# A nanobody against a Rab-GAP TBC domain protein

The starting design was a 125-residue nanobody, modelled with all three CDR loops against a Rab-GAP TBC domain-containing protein from *Rhodosorus marinus*. All structures and outcomes here were computed, and none was tested at the bench.

Target, possibly one domain of the protein: MGDFYVMKMSQVRVYLNVHSYLLQAEIPDVYYHFKRHKVNPDLYMVNWVMSLFSKTTPLELTCRLWDVLLLDGDVGIFRIALGLIKHIAKVFTRCNQDECLHLLTKYPMYENNDEVIASVRSVSLSKRKFNKVVSKCKSEMRKGETVS

Starting nanobody: QVQLVESGGGSVQAGGSLRLSCAASGYTDSILVMGWFRQAPGKEREGVAALRIISGKTYYADSVKGRFTVSLDNAKNTVYLQMNSLKPEDTALYYCAALRPPGYDMLGPEEYDYWGQGTQVTVSA

Predicted structure:
């Protein structure tokens, strides 16, 4: 019961690293751009997860994203995050840090969100692949903790 | 969709001042750069000034530096061009433009997605 609404910082960090890994694999140009401009996942992913995108996306899009979450389960959060970034990847690579964070916290409104939803659906992320990446990120964090 | 409406154009004698306004409406949250352009008859459209909305960083053509100032009123979604020490060669149709992603050349008209209809500025000798 209590562990449902209390997320440990170590688990949050694992999920941030999972997002980073998946971002690099799916959208490498944005991954390297965000690193260069100090757009770290902790600046946007926590809000996206805690609000289930409801504070950062326009209402009509949010409703469509919640339909995706109902179908995809917990892995759907990561698929949505990658799809939202992928849809405007070319915009991000032209932006500085403040502009990237603006777009990540106030996602663009479109007359028709079908292309955004198509971008989310284009993300190849199964539960099995997700679990493998989680395990990889946990192992790498443990190595970093013991080596130093 | 974004709509841009310019105002404040008119006739003025050399040395005078004018203040142009550009009101943005529609899906303005996605706009990251706004710029001012001008086109005199028989000439190509040229960049005058531009502003990055989030940082406030400004860009000016060399021909207007020190005389023109671009500014933003976030509360009104309005960008201004204050034009001082006007010269006859500043006579042109002035356009407001908006750009979602920042470009390499903030004064390059090919970079911009949305345009206003223009407002005429005439400077007599």
């Amino acid at each position: 019961m209590g562990d449902f609404y209390v997320m440990k910082m170590s688990q949050v960090r694992v999920y941030l690293n999972v997002h980073s890994y998946l971002l690099q694999a799916e959208i490498p140009d944005v991954y390297y751009h965000f690193k260069r401009h100090k757009v770290n996942p902790d600046l946007y992913m926590v809000n996206w997860v805690m609000s289930l995108f409801s504070k950062t996306t326009p209402l009509e899009l949010t409703c469509r994203l919640w339909d995706v979450l109902l179908l995809d389960g917990d892995v759907g959060i990561f698929r949505i995050a990658l799809g939202l970034i992928k849809h405007i990847a070319k915009v991000f690579t032209r932006c500085n840090q403040d502009e990237c964070l603006h777009l990540l916290t106030k996602y663009p409104m479109y007359e028709n969100n079908d292309e955004v939803i198509a971008s989310v659906r284009s993300v190849s992320l199964s539960k099995r692949k997700f679990n493998k990446v989680v395990s990889k990120c946990k192992s790498e964090m443990r190595k970093g903790e013991t080596v130093s | 969709q974004v709509q841009l409406v310019e105002s404040g154009g008119g006739s003025v004698q050399a040395g005078g001042s004018l203040r142009l306004s550009c009101a943005a409406s529609g899906y303005t949250d996605s706009i990251l750069v706004m710029g001012w352009f001008r086109q005199a008859p028989g000439k190509e459209r040229e960049g005058v000034a531009a502003l990055r909305i989030i940082s406030g960083k400004t860009y000016y053509a060399d021909s207007v530096k020190g005389r023109f100032t671009v500014s933003l009123d976030n509360a009104k979604n309005t960008v201004y061009l204050q034009m001082n020490s006007l010269k006859p060669e500043d006579t042109a149709l002035y356009y407001c433009a908006a750009l979602r992603p920042p470009g390499y050349d903030m004064l390059g008209p090919e970079e911009y997605d949305y345009w206003g209809q223009g407002t005429q500025v005439t400077v007599s000798a």

Numbering runs sequentially along each chain rather than following an antibody scheme.

CDR1 lay along a target loop: binder Y27 rested on target M109 and binder S30 on target P108. Binder D29 made a salt bridge and packed with target K106, and its backbone hydrogen-bonded to target H102. Binder L32 touched target E99. In CDR2, R52 paired with that same glutamate, while I54 covered the target's helical D98, E99 and H102. In CDR3, P101 met target V91, and P102 met target R94 and C95.

Each trial swapped binder residues in the parent, the best design up to that point.

## Trial 1: Y104E

Y104 in CDR3 only grazed target R94. With glutamate there, the design outperformed the start by a wide margin in silico and became the parent. E104 also only grazed the arginine, and binder D29 lost its hydrogen bond to target H102 and its packing on target K106. The contacts do not explain the gain, though a negative charge may suit the arginine's surroundings.

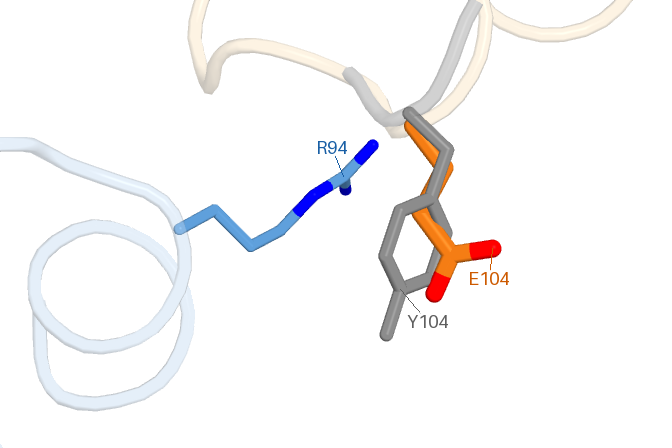
Y104E beside target R94, with the old side chain gray, the new one orange and target residues blue. Throughout, dashed lines are the polar contacts of just the one model drawn; only those that persist from model to model count as bonds in the text.

## Trial 2: M106F

M106 in CDR3 had no lasting contact with the target. The phenylalanine variant underperformed the parent in silico. F106 made no lasting contact either, so any cost may lie in how the loop accommodates a rigid ring.

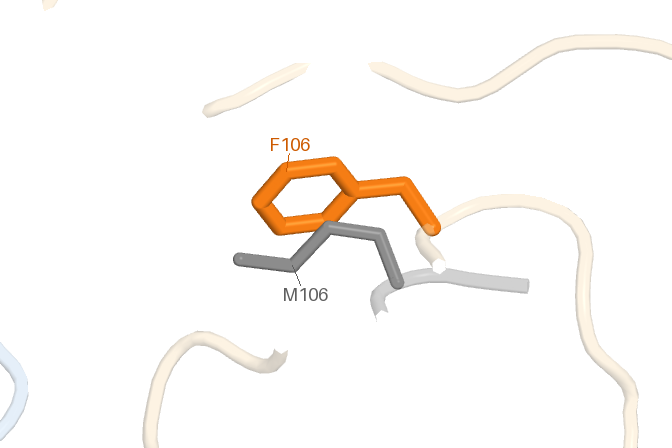
M106F, with no target residue near enough to draw.

## Trial 3: P101W/E111W

In the parent's CDR3, P101 lay against target V91 and R94, and the binder's E111 formed a salt bridge with that arginine. The double tryptophan swap underperformed severely in silico, leaving no reliable binding pose. Added bulk and the lost charge pair are both plausible causes.

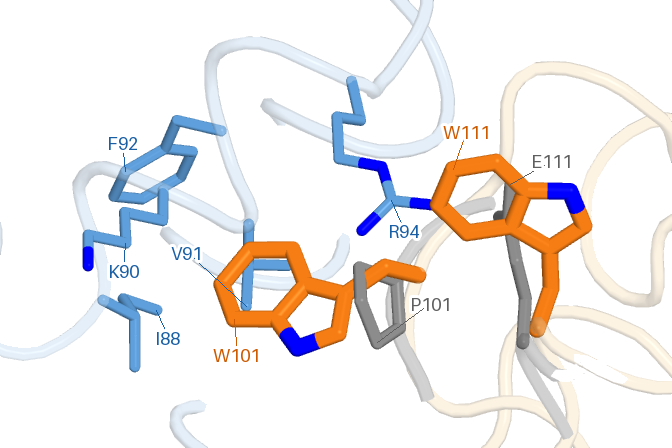
P101W/E111W laid onto the parent's pose, near target K90, V91 and R94.

## Trial 4: D29V

D29 in CDR1 now rested on target P108. Valine here greatly underperformed in silico, and the nanobody could not be placed with confidence. A branched, nonpolar side chain may fit poorly beside a target loop that offers backbone hydrogen bonds.

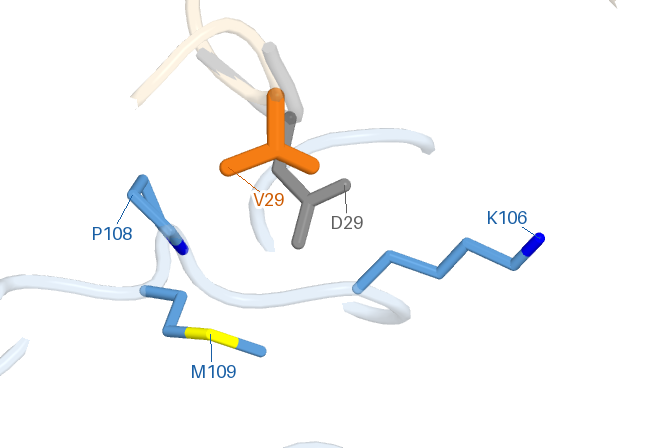
D29V beside target K106, P108 and M109.

## Trial 5: P102E

P102 in CDR3 packed against target R94 and C95, and its backbone hydrogen-bonded to the arginine. In silico, the glutamate variant underperformed by a long way. E102 merely brushed target R94, and binder I54 lost contact with target D98. Proline's ring probably supplied both a packing surface and a backbone shape that a nearby negative charge could not replace.

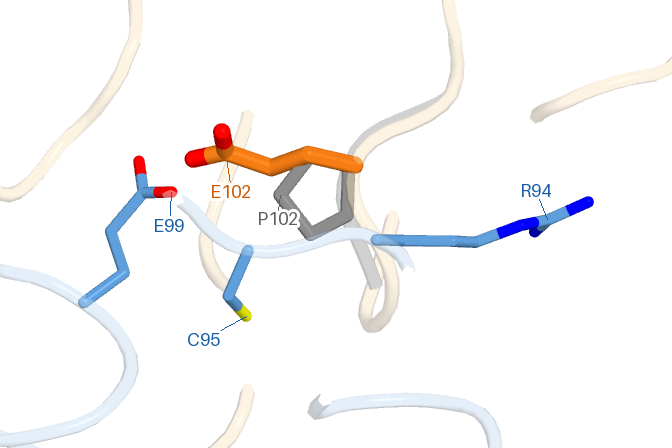
P102E near target R94, C95 and E99.

## Trial 6: L32I

L32 in CDR1 lightly touched target V91, C95 and L103. Swapping it for its isomer isoleucine gave a design that underperformed heavily in silico, with no dependable pose. Such light contacts hardly explain this, but branching closer to the backbone may have disturbed the loop.

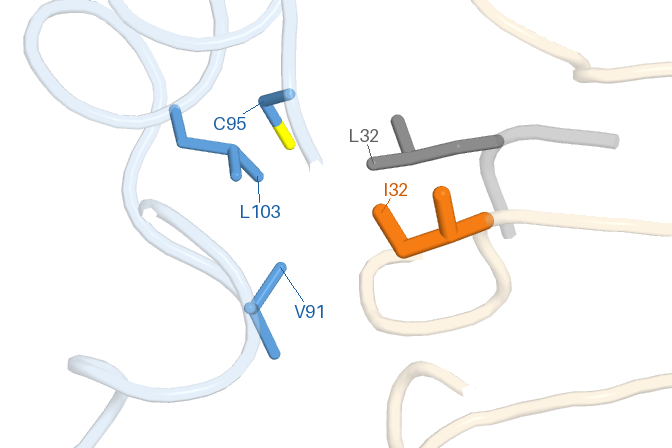
L32I facing target V91, C95 and L103.

## Trial 7: D29V/G103S

Binder D29 lay on target P108, while G103 in CDR3 skimmed target R94. Together the swaps underperformed the parent markedly in silico, and no trustworthy pose emerged. D29V had done the same alone, so little can be inferred about the serine.

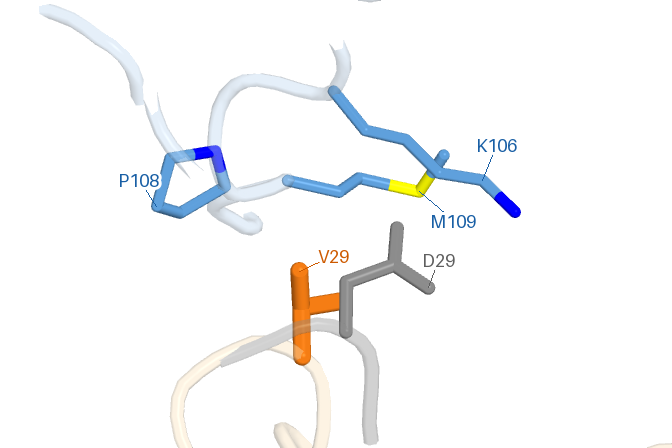
The D29V swap of this pair, near target K106, P108 and M109.

## Trial 8: Y27L/G103Q

Y27 in CDR1 spanned target M109, Y110 and E111, whereas binder G103 scarcely reached target R94. This pair underperformed in silico. L27 kept only the methionine contact. Q103 gained a hydrogen bond to target R94, but binder P102 lost its own. A smaller CDR1 footprint and the exchanged bond could each have contributed.

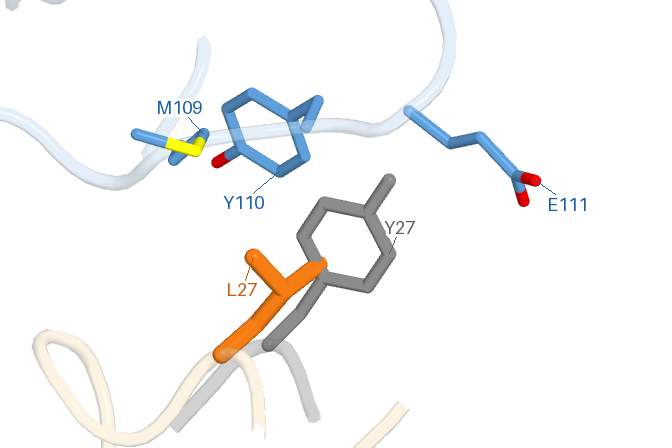
Y27L beside target M109, Y110 and E111.

## Trial 9: Y27W/D29N

Both swaps fell in CDR1, where Y27 covered target M109 through E111 and D29 touched target P108. The resulting design underperformed its parent in silico. W27 retained target M109 and E111 but missed Y110. N29 hydrogen-bonded through its backbone to target H102 and also bonded to the backbone of target Y107. These gains apparently did not offset the losses, which included binder P102's bond to target R94.

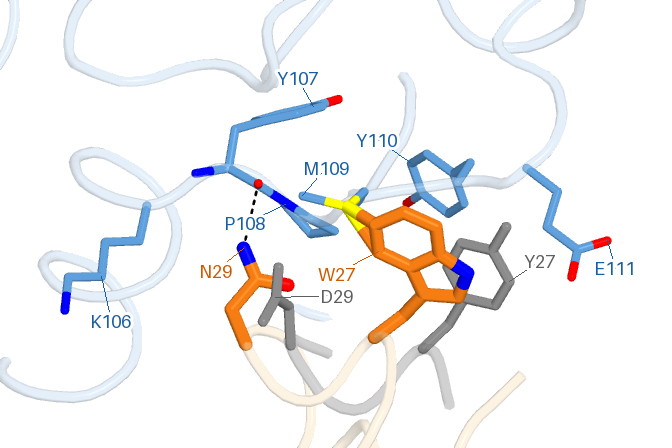
Y27W/D29N along the target loop from K106 to E111.

## Trial 10: Y27N/L32G

Binder Y27 lay across target M109, Y110 and E111, and binder L32 sat at the edge of target V91, C95 and L103. Shrinking both produced a variant that underperformed sharply in silico and had no credible pose. Losing two large side chains probably stripped CDR1 of packing and support, though their shares are unknown.

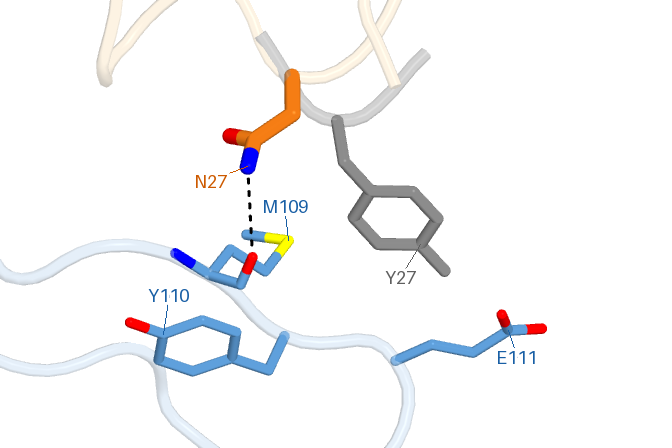
Y27N beside target M109, Y110 and E111.

## Trial 11: I54L/P101L

I54 in CDR2 packed on target D98, E99 and H102, and P101 in CDR3 on target V91 and R94. With two leucines, the design substantially underperformed in silico.

The pose shifted: L54 lost target D98, and L101 traded target R94 for L103. Binder D29 and L32 gained contacts on the target helix, but binder Y27 slipped off target Y110 and E111, and binder S30 off target P108. The altered shapes seem to have drawn CDR1 away from the target loop.

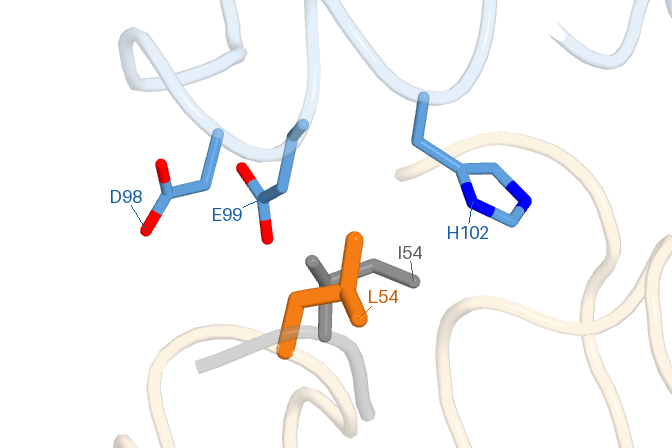
I54L against target D98, E99 and H102.

## Trial 12: P101T/G103P

Binder P101 sat against target V91 and R94, with binder G103 just reaching the arginine. This combination outperformed the parent in silico and replaced it. T101 kept both contacts, and P103 still only grazed target R94. The contacts offer no explanation, but moving a proline along CDR3 may have steadied a favorable conformation. Neither swap was tried alone.

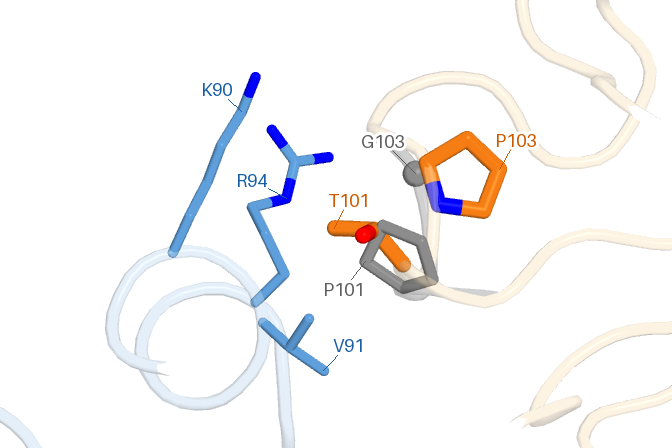
P101T/G103P near target K90, V91 and R94.

## Trial 13: D29S/S30G

In the new parent, binder D29 and S30 both rested on target P108, and D29 hydrogen-bonded to the backbone of target M109. In silico, the smaller pair outperformed that parent and was carried forward.

S29 packed on target M109 and formed a backbone-to-backbone hydrogen bond with it, while G30 lightly touched target L103 and P108. Binder R100 also gained a bond to the M109 backbone and packed on target Y110. Together, the swaps may have let the target loop settle more snugly against CDR1 and CDR3.

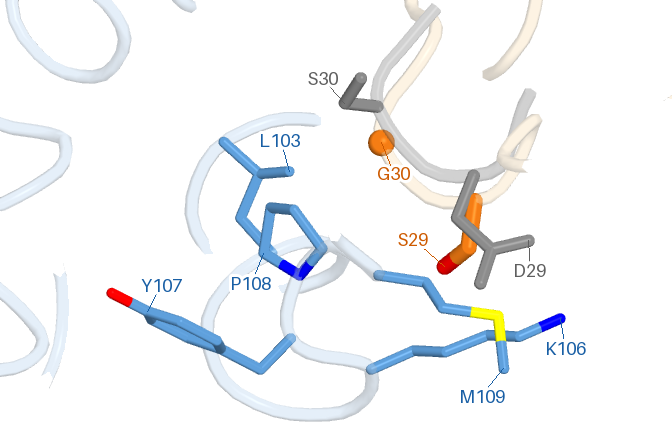
D29S/S30G near target L103 and the loop from K106 to M109.

## Trial 14: S29N

Binder S29 held target M109 through packing and a backbone hydrogen bond. Asparagine roughly matched serine in silico, so the parent stayed. N29 preserved both interactions and added packing on target K106, suggesting that the shared backbone bond mattered more than extra reach.

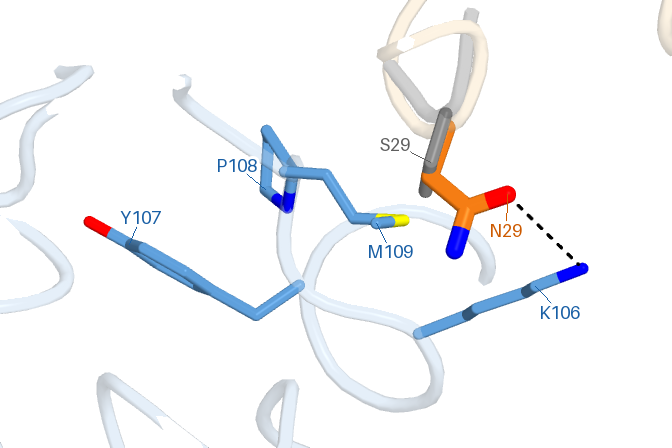
S29N beside target K106, Y107, P108 and M109.

## Trial 15: S29N/S55P

Binder S29 was paired with target M109, while S55 in CDR2 had no persistent target contact. The variant performed on a par with the parent in silico and was not adopted. N29 kept the M109 interactions, touched target K106 and bonded to the backbone of target Y107. P55 just brushed target N96. These peripheral additions apparently counted for little.

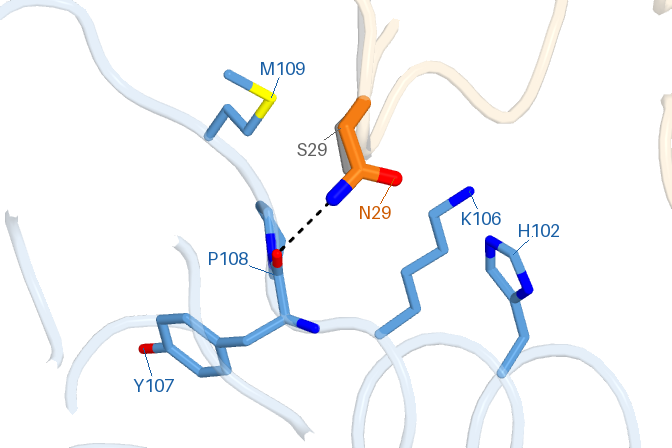
The S29N swap of this pair, near target H102 and K106 through M109.

## Trial 16: Y27E/T101K

Binder Y27 covered target M109, Y110 and E111, and binder T101 lay on target V91 and R94. The charged pair of swaps drastically underperformed in silico.

E27 retained only target M109, although K101 kept both of threonine's partners. Binder S29 exchanged its packing and backbone pairing with target M109 for a different hydrogen bond, and binder R100 left target Y110. Binder Q1 and L32 picked up contacts with target E111 and E99, respectively. Besides the missing ring, like charges may have hurt: E27 lay near target E111, and K101 beside target R94.

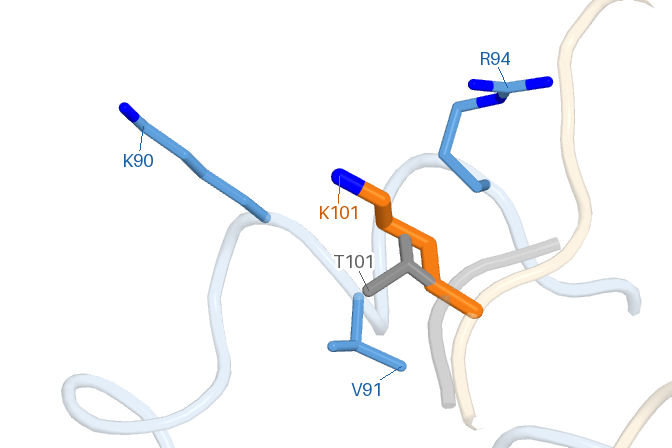
T101K near target K90, V91 and R94.

## What the target wants from a binder

The best design came from trial 13 and carried D29S/S30G/P101T/G103P/Y104E. It far outperformed the start in silico, with a confidently predicted interface.

Its sequence: QVQLVESGGGSVQAGGSLRLSCAASGYTSGILVMGWFRQAPGKEREGVAALRIISGKTYYADSVKGRFTVSLDNAKNTVYLQMNSLKPEDTALYYCAALRTPPEDMLGPEEYDYWGQGTQVTVSA

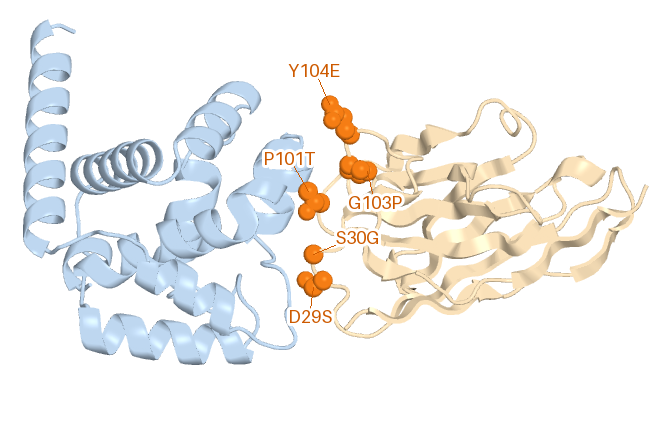
The final complex, with the target pale blue, the binder pale orange and side chains that differ from the start as orange spheres.

Along the target loop, the predictions favor tyrosine at binder position 27, spanning target M109, Y110 and E111. Every replacement underperformed, though always alongside another swap. Binder position 29 suits a small polar residue, serine or asparagine, pairing with the M109 backbone and followed by glycine. Binder R100 holds the same loop.

On the helical surface, the favored models keep binder L32 against target L103, binder R52 paired with target E99, and binder I54 across target D98, E99 and H102. The two arginines were never varied. Around target V91, R94 and C95, the predictions favor a compact T101, prolines at 102 and 103, and glutamate at 104 in the binder.

They disfavor valine at binder position 29, isoleucine at 32, glutamate at 102 and phenylalanine at 106. Larger residues at 101 also fared poorly, though only tested in pairs. Extra hydrogen bonds did not by themselves improve predicted binding, and the favored design held both the target's helical surface and its loop.